An antibody approaching this site on the Rho-binding antiterminator of Alteromonas sp. 5E99-2 faced a mixed chemical problem. Across its strands and loops, nonpolar isoleucines lay among glutamates, histidines, threonines and a lysine. Covering nonpolar surface is generally favorable, but polar groups stripped of water along with it need new partners. All structures and effects on binding described here were computed rather than measured, and the predictions may be mistaken.

The target sequence, possibly a single domain of the protein, was: MISCSDYDYIELVCLYKMTVELHFEGFSIIGVAHDTKRNSELLEGIQLIIEDDVQWYPLDTLLAMTAITKNTFFQHLEFSH

The starting antibody Fv was: VH: EVQLVESGGGLVQPGGSLRLSCAASEFTFSNYLDSWVRQAPGKGLEWVSVITQGGYTDYADSVKGRFTISRDSSKNTLYLQMNSLRAEDTAVYYCARDDLQTDRIYWGQGTLVTVSS VL: DIQMTQPPSPLFASVGDRVTITCRASQSINIWLAWYQQKPGKAPKLLIYKASTLESGVPSRFSGSGSETEFTLTISSLQPDDFATYYCQQYFGMRWTFGQGTKVEIK

Co-folded model of the target and the binder:
């Protein structure tokens, strides 16, 4: 589970609809941050818009997030679990 | 301080291929984006391509399908494979690195590509 | 894509003049604008990034201001070395765009 302060950045990128690159073990994905949501198994995740499709990614395995949209809040975050 | 050095430019015929390289002088410990930008003789600057640290790539419409950006992280080297070259691809090609920690952009000195019969 | 607009060239000025060059973005880019100086046969030289941060080694007569959609490069007292073409560039997104350039010429 990511920390409360790290989760604030997840909500921030969704609020500002930022393009982010999410880094997982063995793959990365880029999309527009849309919202946070629990899946059917009640796991917390982030929804990205990728080529007009909404896709859900789990937060509990998220290693890092890079802000592709320039902003004054952060550029790159590594999550501790 | 990162220094970027382009190489691989030269004279090539229309329809030919060329691979440009961009070597960084030292390894970067922060996250960055790498891009190619070109400038045709007497013209302004035109963004060509970008590669993210996660390997996502994007291209200007004028080169999409013909150019491929890639990176060898172990050699701290950026590449641009240019295929199906046209006369309008004649330009000085610059590599650029956006250091995401400082938001400062580093530029190479450029390499000339001439596409001519 | 975000379009960057500069006034057409040339801009005529004399040594000692205060010179301002404007740059407009077609949508908000916050502060994510860079200014470059380019002389014939040379690579562009970074002057200013983040709209107002002066690059190391650039003379203090250069300054940048603005945010969102409207930006200004100012040369407080033009020197002979400053006759060149100046480009603005947005890097708010990863698809960079540049102004067409403003050439500062003598007179």
């Amino acid at each position: 589970m990511i920390s409360c302060s790290d989760y604030d950045y997840i909500e921030l990128v969704c609020l500002y609809k930022m393009t982010v690159e999410l880094h997982f073990e063995g793959f990365s994905i880029i999309g527009v941050a849309h919202d946070t949501k629990r899946n059917s198994e009640l796991l917390e995740g982030i929804q990205l818009i990728i080529e007009d499709d909404v896709q859900w990614y789990p937060l509990d395995t998220l290693l890092a997030m890079t802000a592709i949209t320039k902003n004054t809040f952060f550029q790159h975050l590594e999550f501790s679990h | 301080e990162v220094q970027l050095v382009e190489s691989g430019g030269g004279l090539v015929q229309p329809g030919g291929s060329l691979r440009l390289s961009c070597a960084a002088s030292e390894f970067t410990f922060s996250n960055y984006l790498d891009s190619w930008v070109r400038q045709a003789p007497g013209k302004g600057l035109e963004w060509v391509s970008v590669i993210t640290q996660g390997g996502y790539t994007d291209y200007a419409d004028s080169v999409k399908g013909r150019f491929t950006i890639s990176r060898d992280s172990s050699k701290n080297t950026l590449y641009l494979q240019m295929n199906s070259l046209r006369a309008e691809d004649t330009a000085v090609y610059y590599c650029a690195r956006d250091d995401l920690q400082t938001d400062r952009i580093y530029w190479g000195q450029g390499t000339l590509v001439t596409v001519s019969s | 894509d975000i379009q960057m607009t500069q006034p057409p060239s040339p801009l005529f000025a004399s040594v000692g003049d205060r010179v301002t060059i404007t740059c407009r973005a077609s949508q908000s880019i916050n502060i994510w604008l860079a200014w470059y100086q380019q002389k014939p046969g040379k690579a562009p030289k970074l002057l200013i990034y983040k709209a107002s941060t002066l690059e190391s080694g650039v003379p203090s007569r250069f300054s940048g201001s603005g945010s969102e959609t409207e930006f200004t490069l100012t040369i407080s007292s033009l020197q002979p070395d400053d006759f060149a073409t100046y480009y603005c560039q947005q890097y708010f997104g990863m698809r960079w765009t540049f102004g067409q350039g403003t050439k500062v010429e003598i007179k």

Binder residues are marked HC (heavy chain) or LC (light chain) and numbered sequentially along each chain, not by an antibody scheme; unmarked residues belong to the target. Initially, CDR-H1 met His76, CDR-H2 met Glu21 and Ile30, and CDR-H3, CDR-L1 and CDR-L3 gathered around Lys70, with CDR-L3 also reaching Ile30, Ile68 and Thr69. Each candidate was made from the running best and compared with it.

The first candidate combined HC p.Asn31Lys in CDR-H1 with HC p.Asp98Trp and HC p.Leu100Tyr in CDR-H3, and scored far below the starting design. HC Asn31 had hydrogen-bonded to His76 and HC Asp98 had formed a salt bridge with Lys70, while HC Leu100 had only grazed the target. The variant could not be placed reliably. Loss of the charge pair was a plausible cause, but was not isolated.

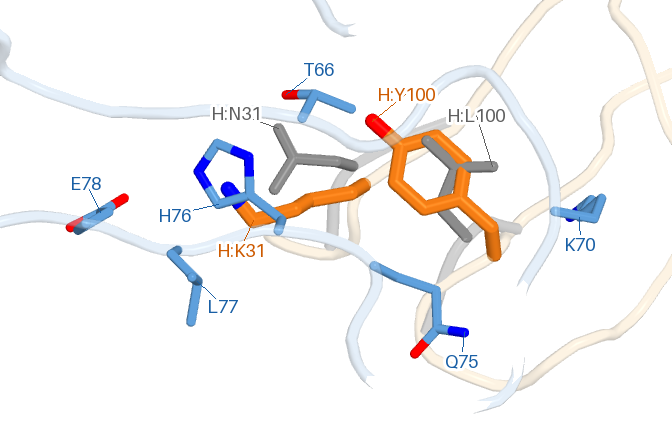
HC p.Asn31Lys and HC p.Leu100Tyr are overlaid on the earlier pose near Lys70, Gln75 and His76, with old side chains gray, new ones orange and target residues blue. Only one of the repeated predictions is pictured each time, with dashes for its possible hydrogen bonds; some don't hold up in repeat predictions, and the text doesn't count them.

LC p.Gly93Thr, in CDR-L3, was predicted to be advantageous and was carried forward. Neither residue made a lasting contact with the target, so direct interactions did not explain the gain. Threonine allows fewer backbone conformations than glycine and may have steadied the loop.

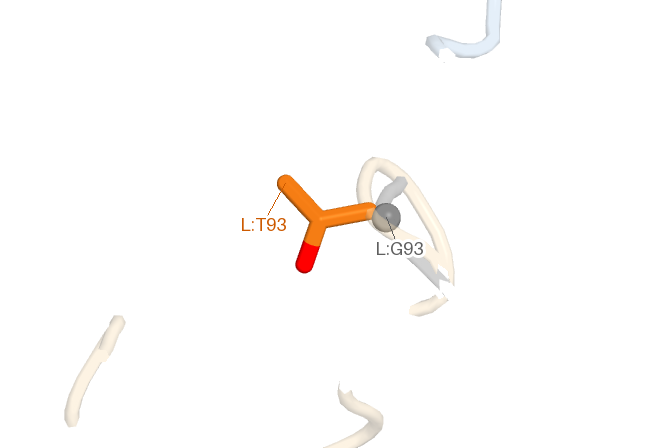
LC p.Gly93Thr is shown with no target residue near enough to draw.

Pairing HC p.Tyr56Ala in CDR-H2 with HC p.Asp103Ser in CDR-H3 gave a candidate that scored above the running best and replaced it. Alanine still lay against Ile30, suggesting that this contact did not require a ring. Serine offered Lys70 a hydrogen bond in place of the aspartate's packing and salt bridge, leaving HC Asp98 as the charged partner. Neither mutation could be credited separately.

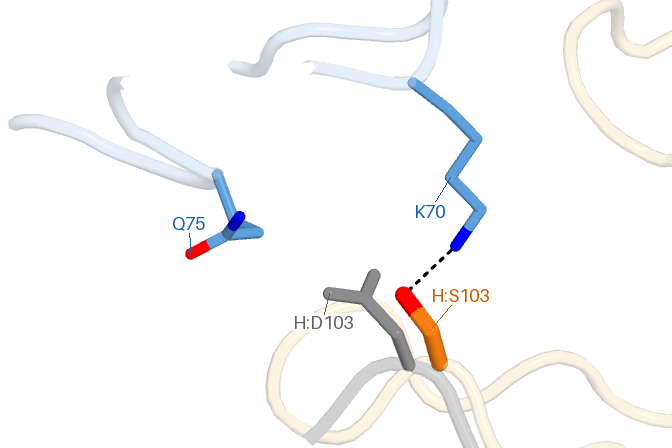
HC p.Asp103Ser is shown beside Lys70 and Gln75.

LC p.Asn30Phe in CDR-L1, together with LC p.Tyr91Ala and LC p.Met94Ser in CDR-L3, was predicted to be severely damaging. LC position 30 had no stable contact before or after. At LC position 91, packing against Lys70 gave way to a backbone hydrogen bond, and HC Ser103 lost its bond to that lysine. Where the methionine had covered Ile30 and Ile68, serine only brushed Ile68, so reduced nonpolar burial probably contributed.

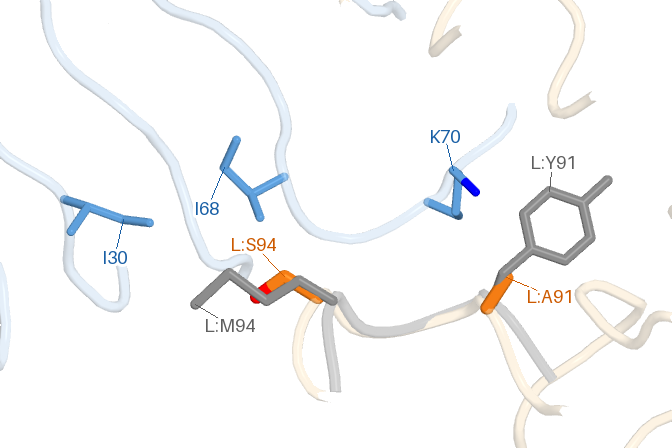
LC p.Met94Ser and LC p.Tyr91Ala appear with Ile30, Ile68 and Lys70.

A candidate carrying HC p.Gly54Tyr and HC p.Asp58Gln, both in CDR-H2, scored far below the running best. The tyrosine lay against Glu21, His23 and His76, but the glycine's backbone hydrogen bond to Glu21 disappeared. HC position 58 remained disengaged. In this setting, the added ring contacts may not have repaid the lost bond.

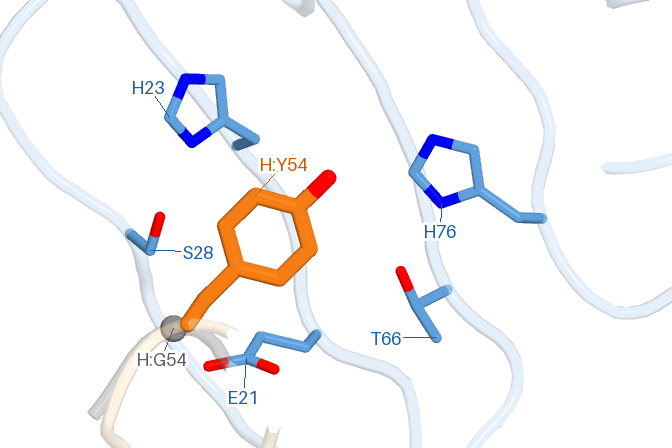
HC p.Gly54Tyr is shown among Glu21, His23, Ser28, Thr66 and His76.

Tested alone, LC p.Met94Ser was predicted to be highly damaging. Packing against Ile30 and Ile68 again shrank to a marginal contact with Ile68. A short, polar side chain apparently could not replace methionine while this position covered both isoleucines.

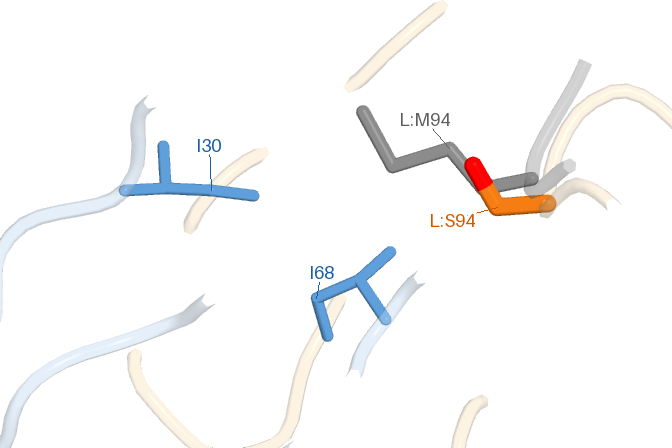
LC p.Met94Ser is drawn with Ile30 and Ile68.

HC p.Gly54Tyr and HC p.Asp58Gln were then combined with LC p.Arg95Pro in CDR-L3; the candidate scored above the running best, and all three were kept. HC Tyr54 now added backbone hydrogen bonds with Glu21 and Ser28 to its contacts with Glu21, His23 and His76, and HC Gln58 reached Ile30. HC Leu33 settled against Ile68, and HC Thr52 and HC Ala56 against Glu21. In exchange, HC Asn31 lost its hydrogen bond to His76, LC Trp32 left Asn71 and LC Met94 left Ile30. The proline was the only difference from the earlier double mutant, yet like the arginine it made no lasting target contact. It presumably acted indirectly, perhaps by shaping CDR-L3 and changing how the Fv was seated.

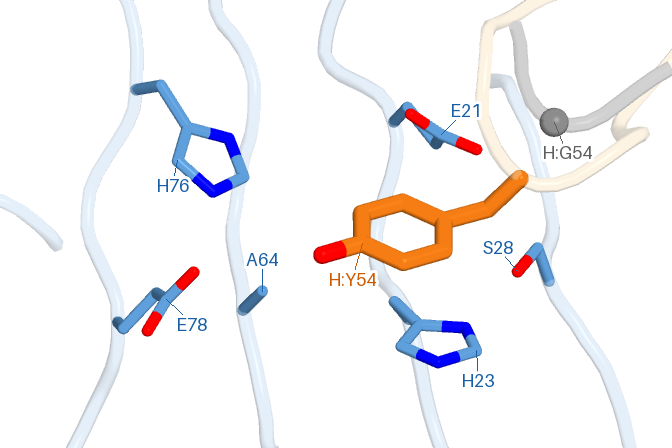
HC p.Gly54Tyr appears with Glu21, His23, Ser28, Ala64 and His76.

With HC p.Asp98Ser in CDR-H3, the design scored far below the running best. The carboxylate that had paired with Lys70 was gone, and no reliable binding geometry emerged. This single mutation suggested that a neutral hydroxyl was a poor substitute for the negative charge.

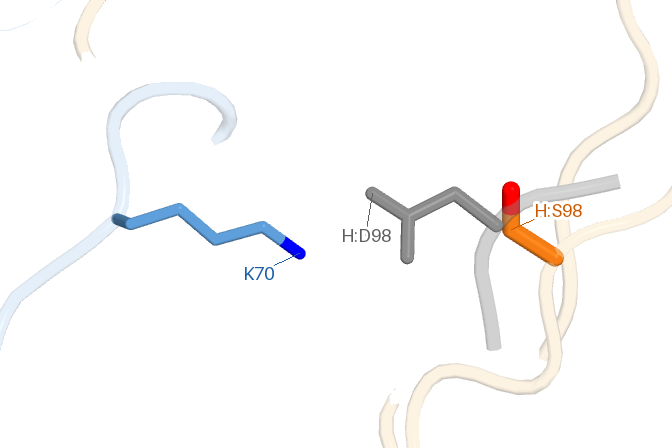
HC p.Asp98Ser is superimposed on the earlier pose beside Lys70.

HC p.Gly55Ile and HC p.Thr57Phe in CDR-H2, with HC p.Gln101Phe in CDR-H3, were predicted to be damaging. These positions only skimmed Glu21, Ile30 and Gln75, respectively, both before and after. The contacts offered no explanation, although the added nonpolar bulk evidently found little target surface to cover.

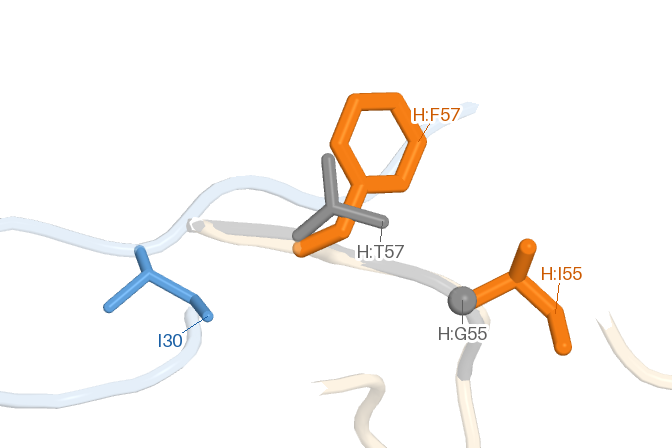
HC p.Gly55Ile and HC p.Thr57Phe are shown near Ile30.

The next candidate joined HC p.Tyr54Leu in CDR-H2 to HC p.Leu100Arg and HC p.Ser103Ile in CDR-H3, and scored far below the running best. HC Leu54 still met Glu21 and His23 but lacked the His76 contact and the backbone hydrogen bonds. HC Arg100 traded a backbone hydrogen bond with Gln75 for bonds to the main chain of Ala67 and Ile68, bringing its positive charge close to Lys70. HC Ile103 found no steady partner. Both ring loss and charge repulsion were plausible costs.

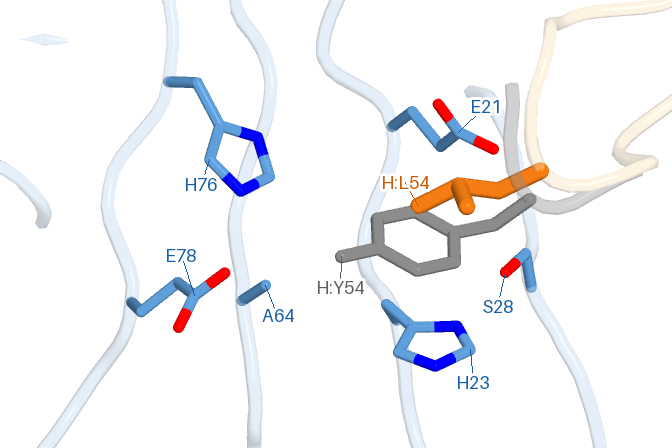
HC p.Tyr54Leu is drawn among Glu21, His23, Ser28 and His76.

HC p.Asn31Asp, HC p.Tyr54Pro and HC p.Ser103Asn, one in each HC CDR, were together predicted to be strongly damaging. Neither HC Asp31 nor HC Pro54 retained the packing against His76. Proline, which has no backbone NH, also lost the hydrogen bonds to Glu21 and Ser28. HC Asn103 gained packing and a hydrogen bond with Lys70, apparently too little to compensate.

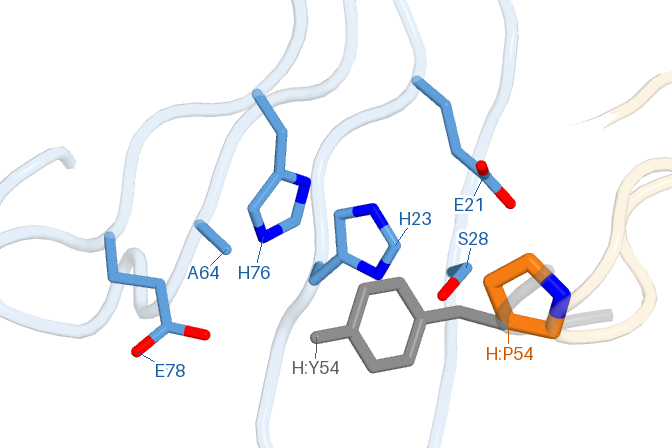
HC p.Tyr54Pro is shown with Glu21, His23, Ser28 and His76.

LC p.Phe92Arg, in CDR-L3, scored below the running best. Arginine preserved the Thr69 contact and the main-chain hydrogen bond with Lys70, but not the phenylalanine's packing against that lysine. Contacts elsewhere with Thr19, Ile68 and His76 were also lost. An aromatic ring probably suited the lysine's neighborhood better than another cation did.

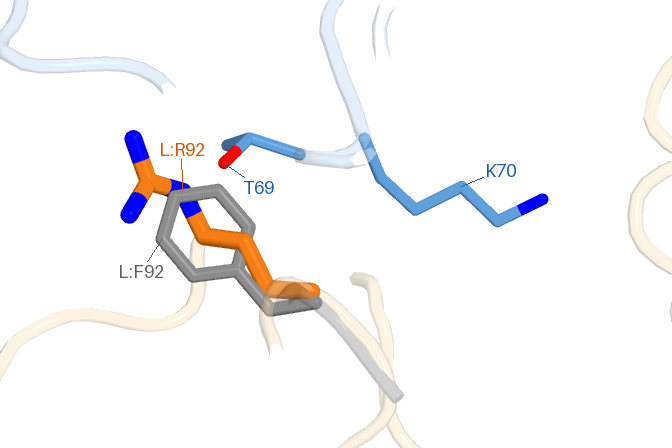
LC p.Phe92Arg appears beside Thr69 and Lys70.

In CDR-H2, HC p.Thr52Tyr was predicted to be severely damaging. Tyrosine extended the packing from Glu21 and Ile30 to Ile68, but gave up the threonine's hydrogen bond to Glu21. Although neighboring residues gained contacts, HC Leu33 lost Ile68, HC Ala56 lost Ile29, and the framework residue HC Lys64 lost its salt bridge with Glu51. The ring may have crowded the interface.

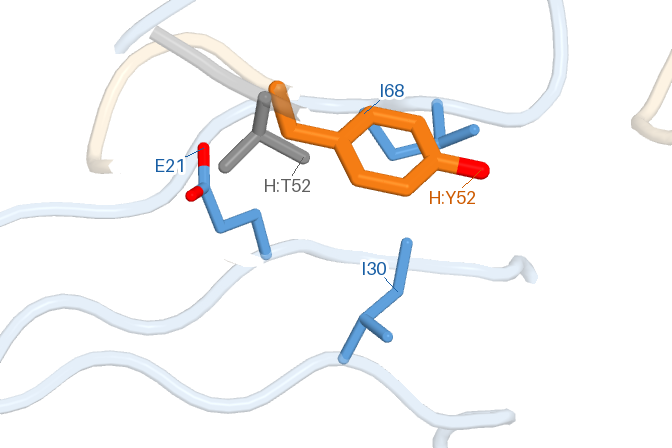
HC p.Thr52Tyr is drawn with Glu21, Ile30 and Ile68.

Further along that loop, HC p.Ala56Met scored far below the running best. Methionine touched the same residues as alanine: Glu21, Ser28, Ile29 and Ile30. Despite gains elsewhere at Ala64 and Asn71, HC Gln58 parted from Ile30, HC Lys64 from Glu51, and HC Leu100 lost its bond to Gln75. The longer side chain seemed to be accommodated at the expense of other contacts.

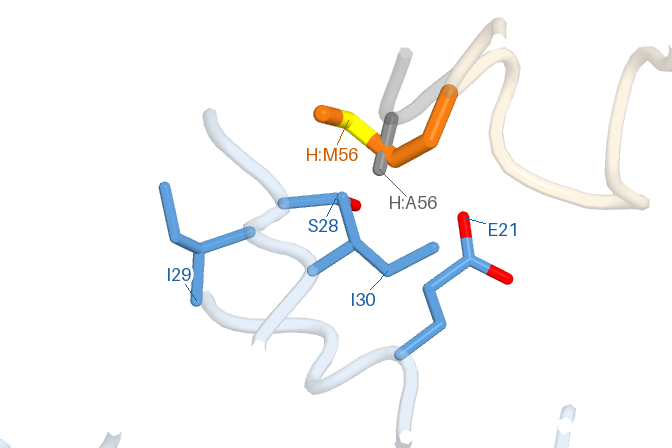
HC p.Ala56Met is shown against Glu21, Ser28, Ile29 and Ile30.

The combination of HC p.Tyr54Trp and HC p.Ala56Tyr in CDR-H2 with LC p.Tyr91Trp in CDR-L3 was predicted to be highly damaging. HC Trp54 kept the ring contacts without the backbone hydrogen bonds, HC Tyr56 retained only Ile30, and the Glu51 salt bridge was lost. LC Trp91 stayed against Lys70 and added a backbone hydrogen bond. The larger rings may have held CDR-H2 away from the target strands.

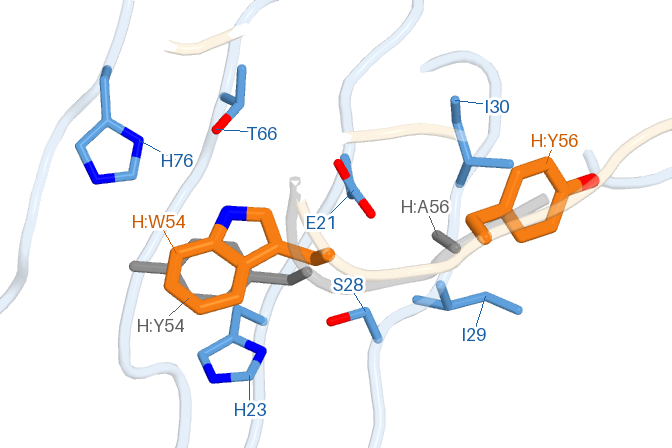
HC p.Tyr54Trp and HC p.Ala56Tyr appear with Glu21, His23, Ser28, Ile30 and His76.

A candidate with HC p.Thr52Ala in CDR-H2 and LC p.Tyr91Ala and LC p.Met94Ser in CDR-L3 scored above the running best and succeeded it. Each mutated position contacted less: HC Ala52 kept only its packing against Glu21, while LC Ala91 and LC Ser94 scarcely reached Lys70 and Ile68. Hydrogen bonds to Gln75 and Thr19 were lost as well. However, HC Gln53 gained a backbone hydrogen bond to Glu21 and contact with Thr66, and HC Tyr54 reached Ala64, suggesting a closer fit of CDR-H2. The methionine may have become dispensable because HC Gln58 and HC Leu33 now covered Ile30 and Ile68. The gain could not be assigned to any one mutation.

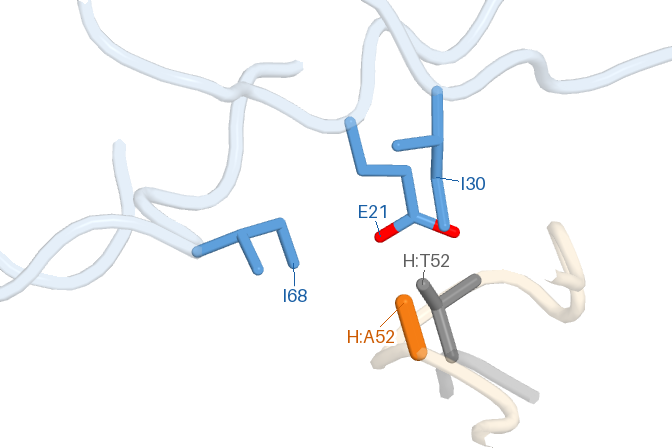
HC p.Thr52Ala is shown near Glu21, Ile30 and Ile68.

HC p.Asp98Ile, in CDR-H3, was predicted to be strongly damaging. The Lys70 salt bridge vanished, isoleucine found no stable contact, the binder shifted, and HC Gln53 left Thr66. Since serine had also fared badly here, loss of the charge was the likeliest shared cause.

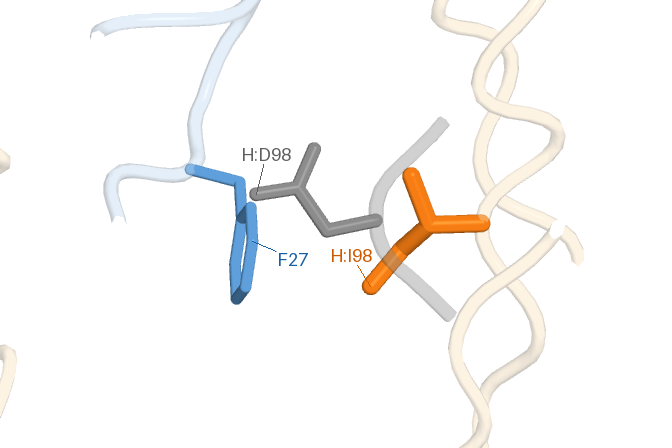
HC p.Asp98Ile is shown with Phe27, the earlier binder being overlaid on the new pose.

HC p.Gln53Glu and HC p.Ala56Lys in CDR-H2, combined with HC p.Asp98Glu in CDR-H3, scored far below the running best. HC Glu53 replaced packing against Thr66 with hydrogen bonds to Thr66 and His76, HC Lys56 kept the alanine's contacts, and HC Glu98 preserved the salt bridge. Those contacts did not explain the drop. Elsewhere, HC Tyr54 lost hydrogen bonds to Ser28 and His76 and HC Leu100 left Gln75, possibly reflecting strain from the longer side chains.

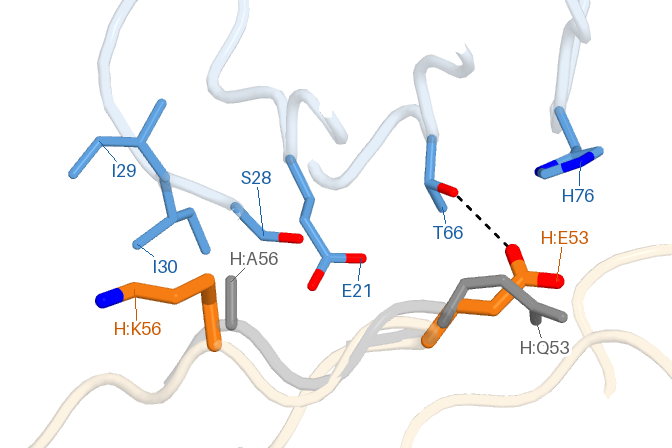
HC p.Ala56Lys and HC p.Gln53Glu are drawn with Glu21, Ser28, Ile30, Thr66 and His76.

The overall best was the candidate that introduced HC p.Thr52Ala, LC p.Tyr91Ala and LC p.Met94Ser. It inherited HC p.Gly54Tyr, HC p.Tyr56Ala, HC p.Asp58Gln, HC p.Asp103Ser, LC p.Gly93Thr and LC p.Arg95Pro. It scored far above the starting design, and its interface was modelled with confidence.

Its sequence was: VH: EVQLVESGGGLVQPGGSLRLSCAASEFTFSNYLDSWVRQAPGKGLEWVSVIAQYGATQYADSVKGRFTISRDSSKNTLYLQMNSLRAEDTAVYYCARDDLQTSRIYWGQGTLVTVSS VL: DIQMTQPPSPLFASVGDRVTITCRASQSINIWLAWYQQKPGKAPKLLIYKASTLESGVPSRFSGSGSETEFTLTISSLQPDDFATYYCQQAFTSPWTFGQGTKVEIK

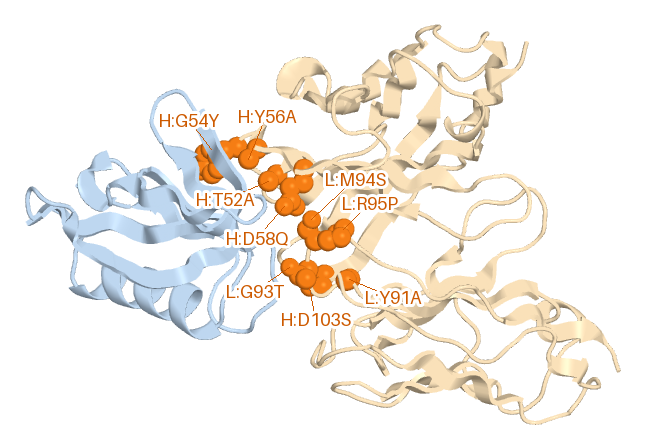
The whole final complex is shown with the target pale blue, the binder pale orange and side chains that differ from the start as orange spheres.

Taken together, the predictions favored a binder anchored in two places. Around Lys70, they favored aspartate at HC position 98 for the salt bridge and phenylalanine at LC position 92, with LC Trp32 lying against the lysine. On the strands, they favored a CDR-H2 backbone close enough to hydrogen-bond with Glu21 and Ser28, with tyrosine at HC position 54 spanning His23, Ala64 and His76 and small residues at HC positions 52 and 56. The tyrosine was favored only in designs that also had proline at LC position 95. Ile30 and Ile68 stayed covered in every running best, initially with help from LC Met94 and later from HC Gln58 and HC Leu33.

The predictions disfavored neutral residues at HC position 98, bulk at HC positions 52 and 56, and new positive charge near Lys70. Replacements for HC Tyr54 also fared badly, though only in combination with other mutations. Extra side-chain contact was generally not favored when it came at the cost of the backbone hydrogen bonds from CDR-H2.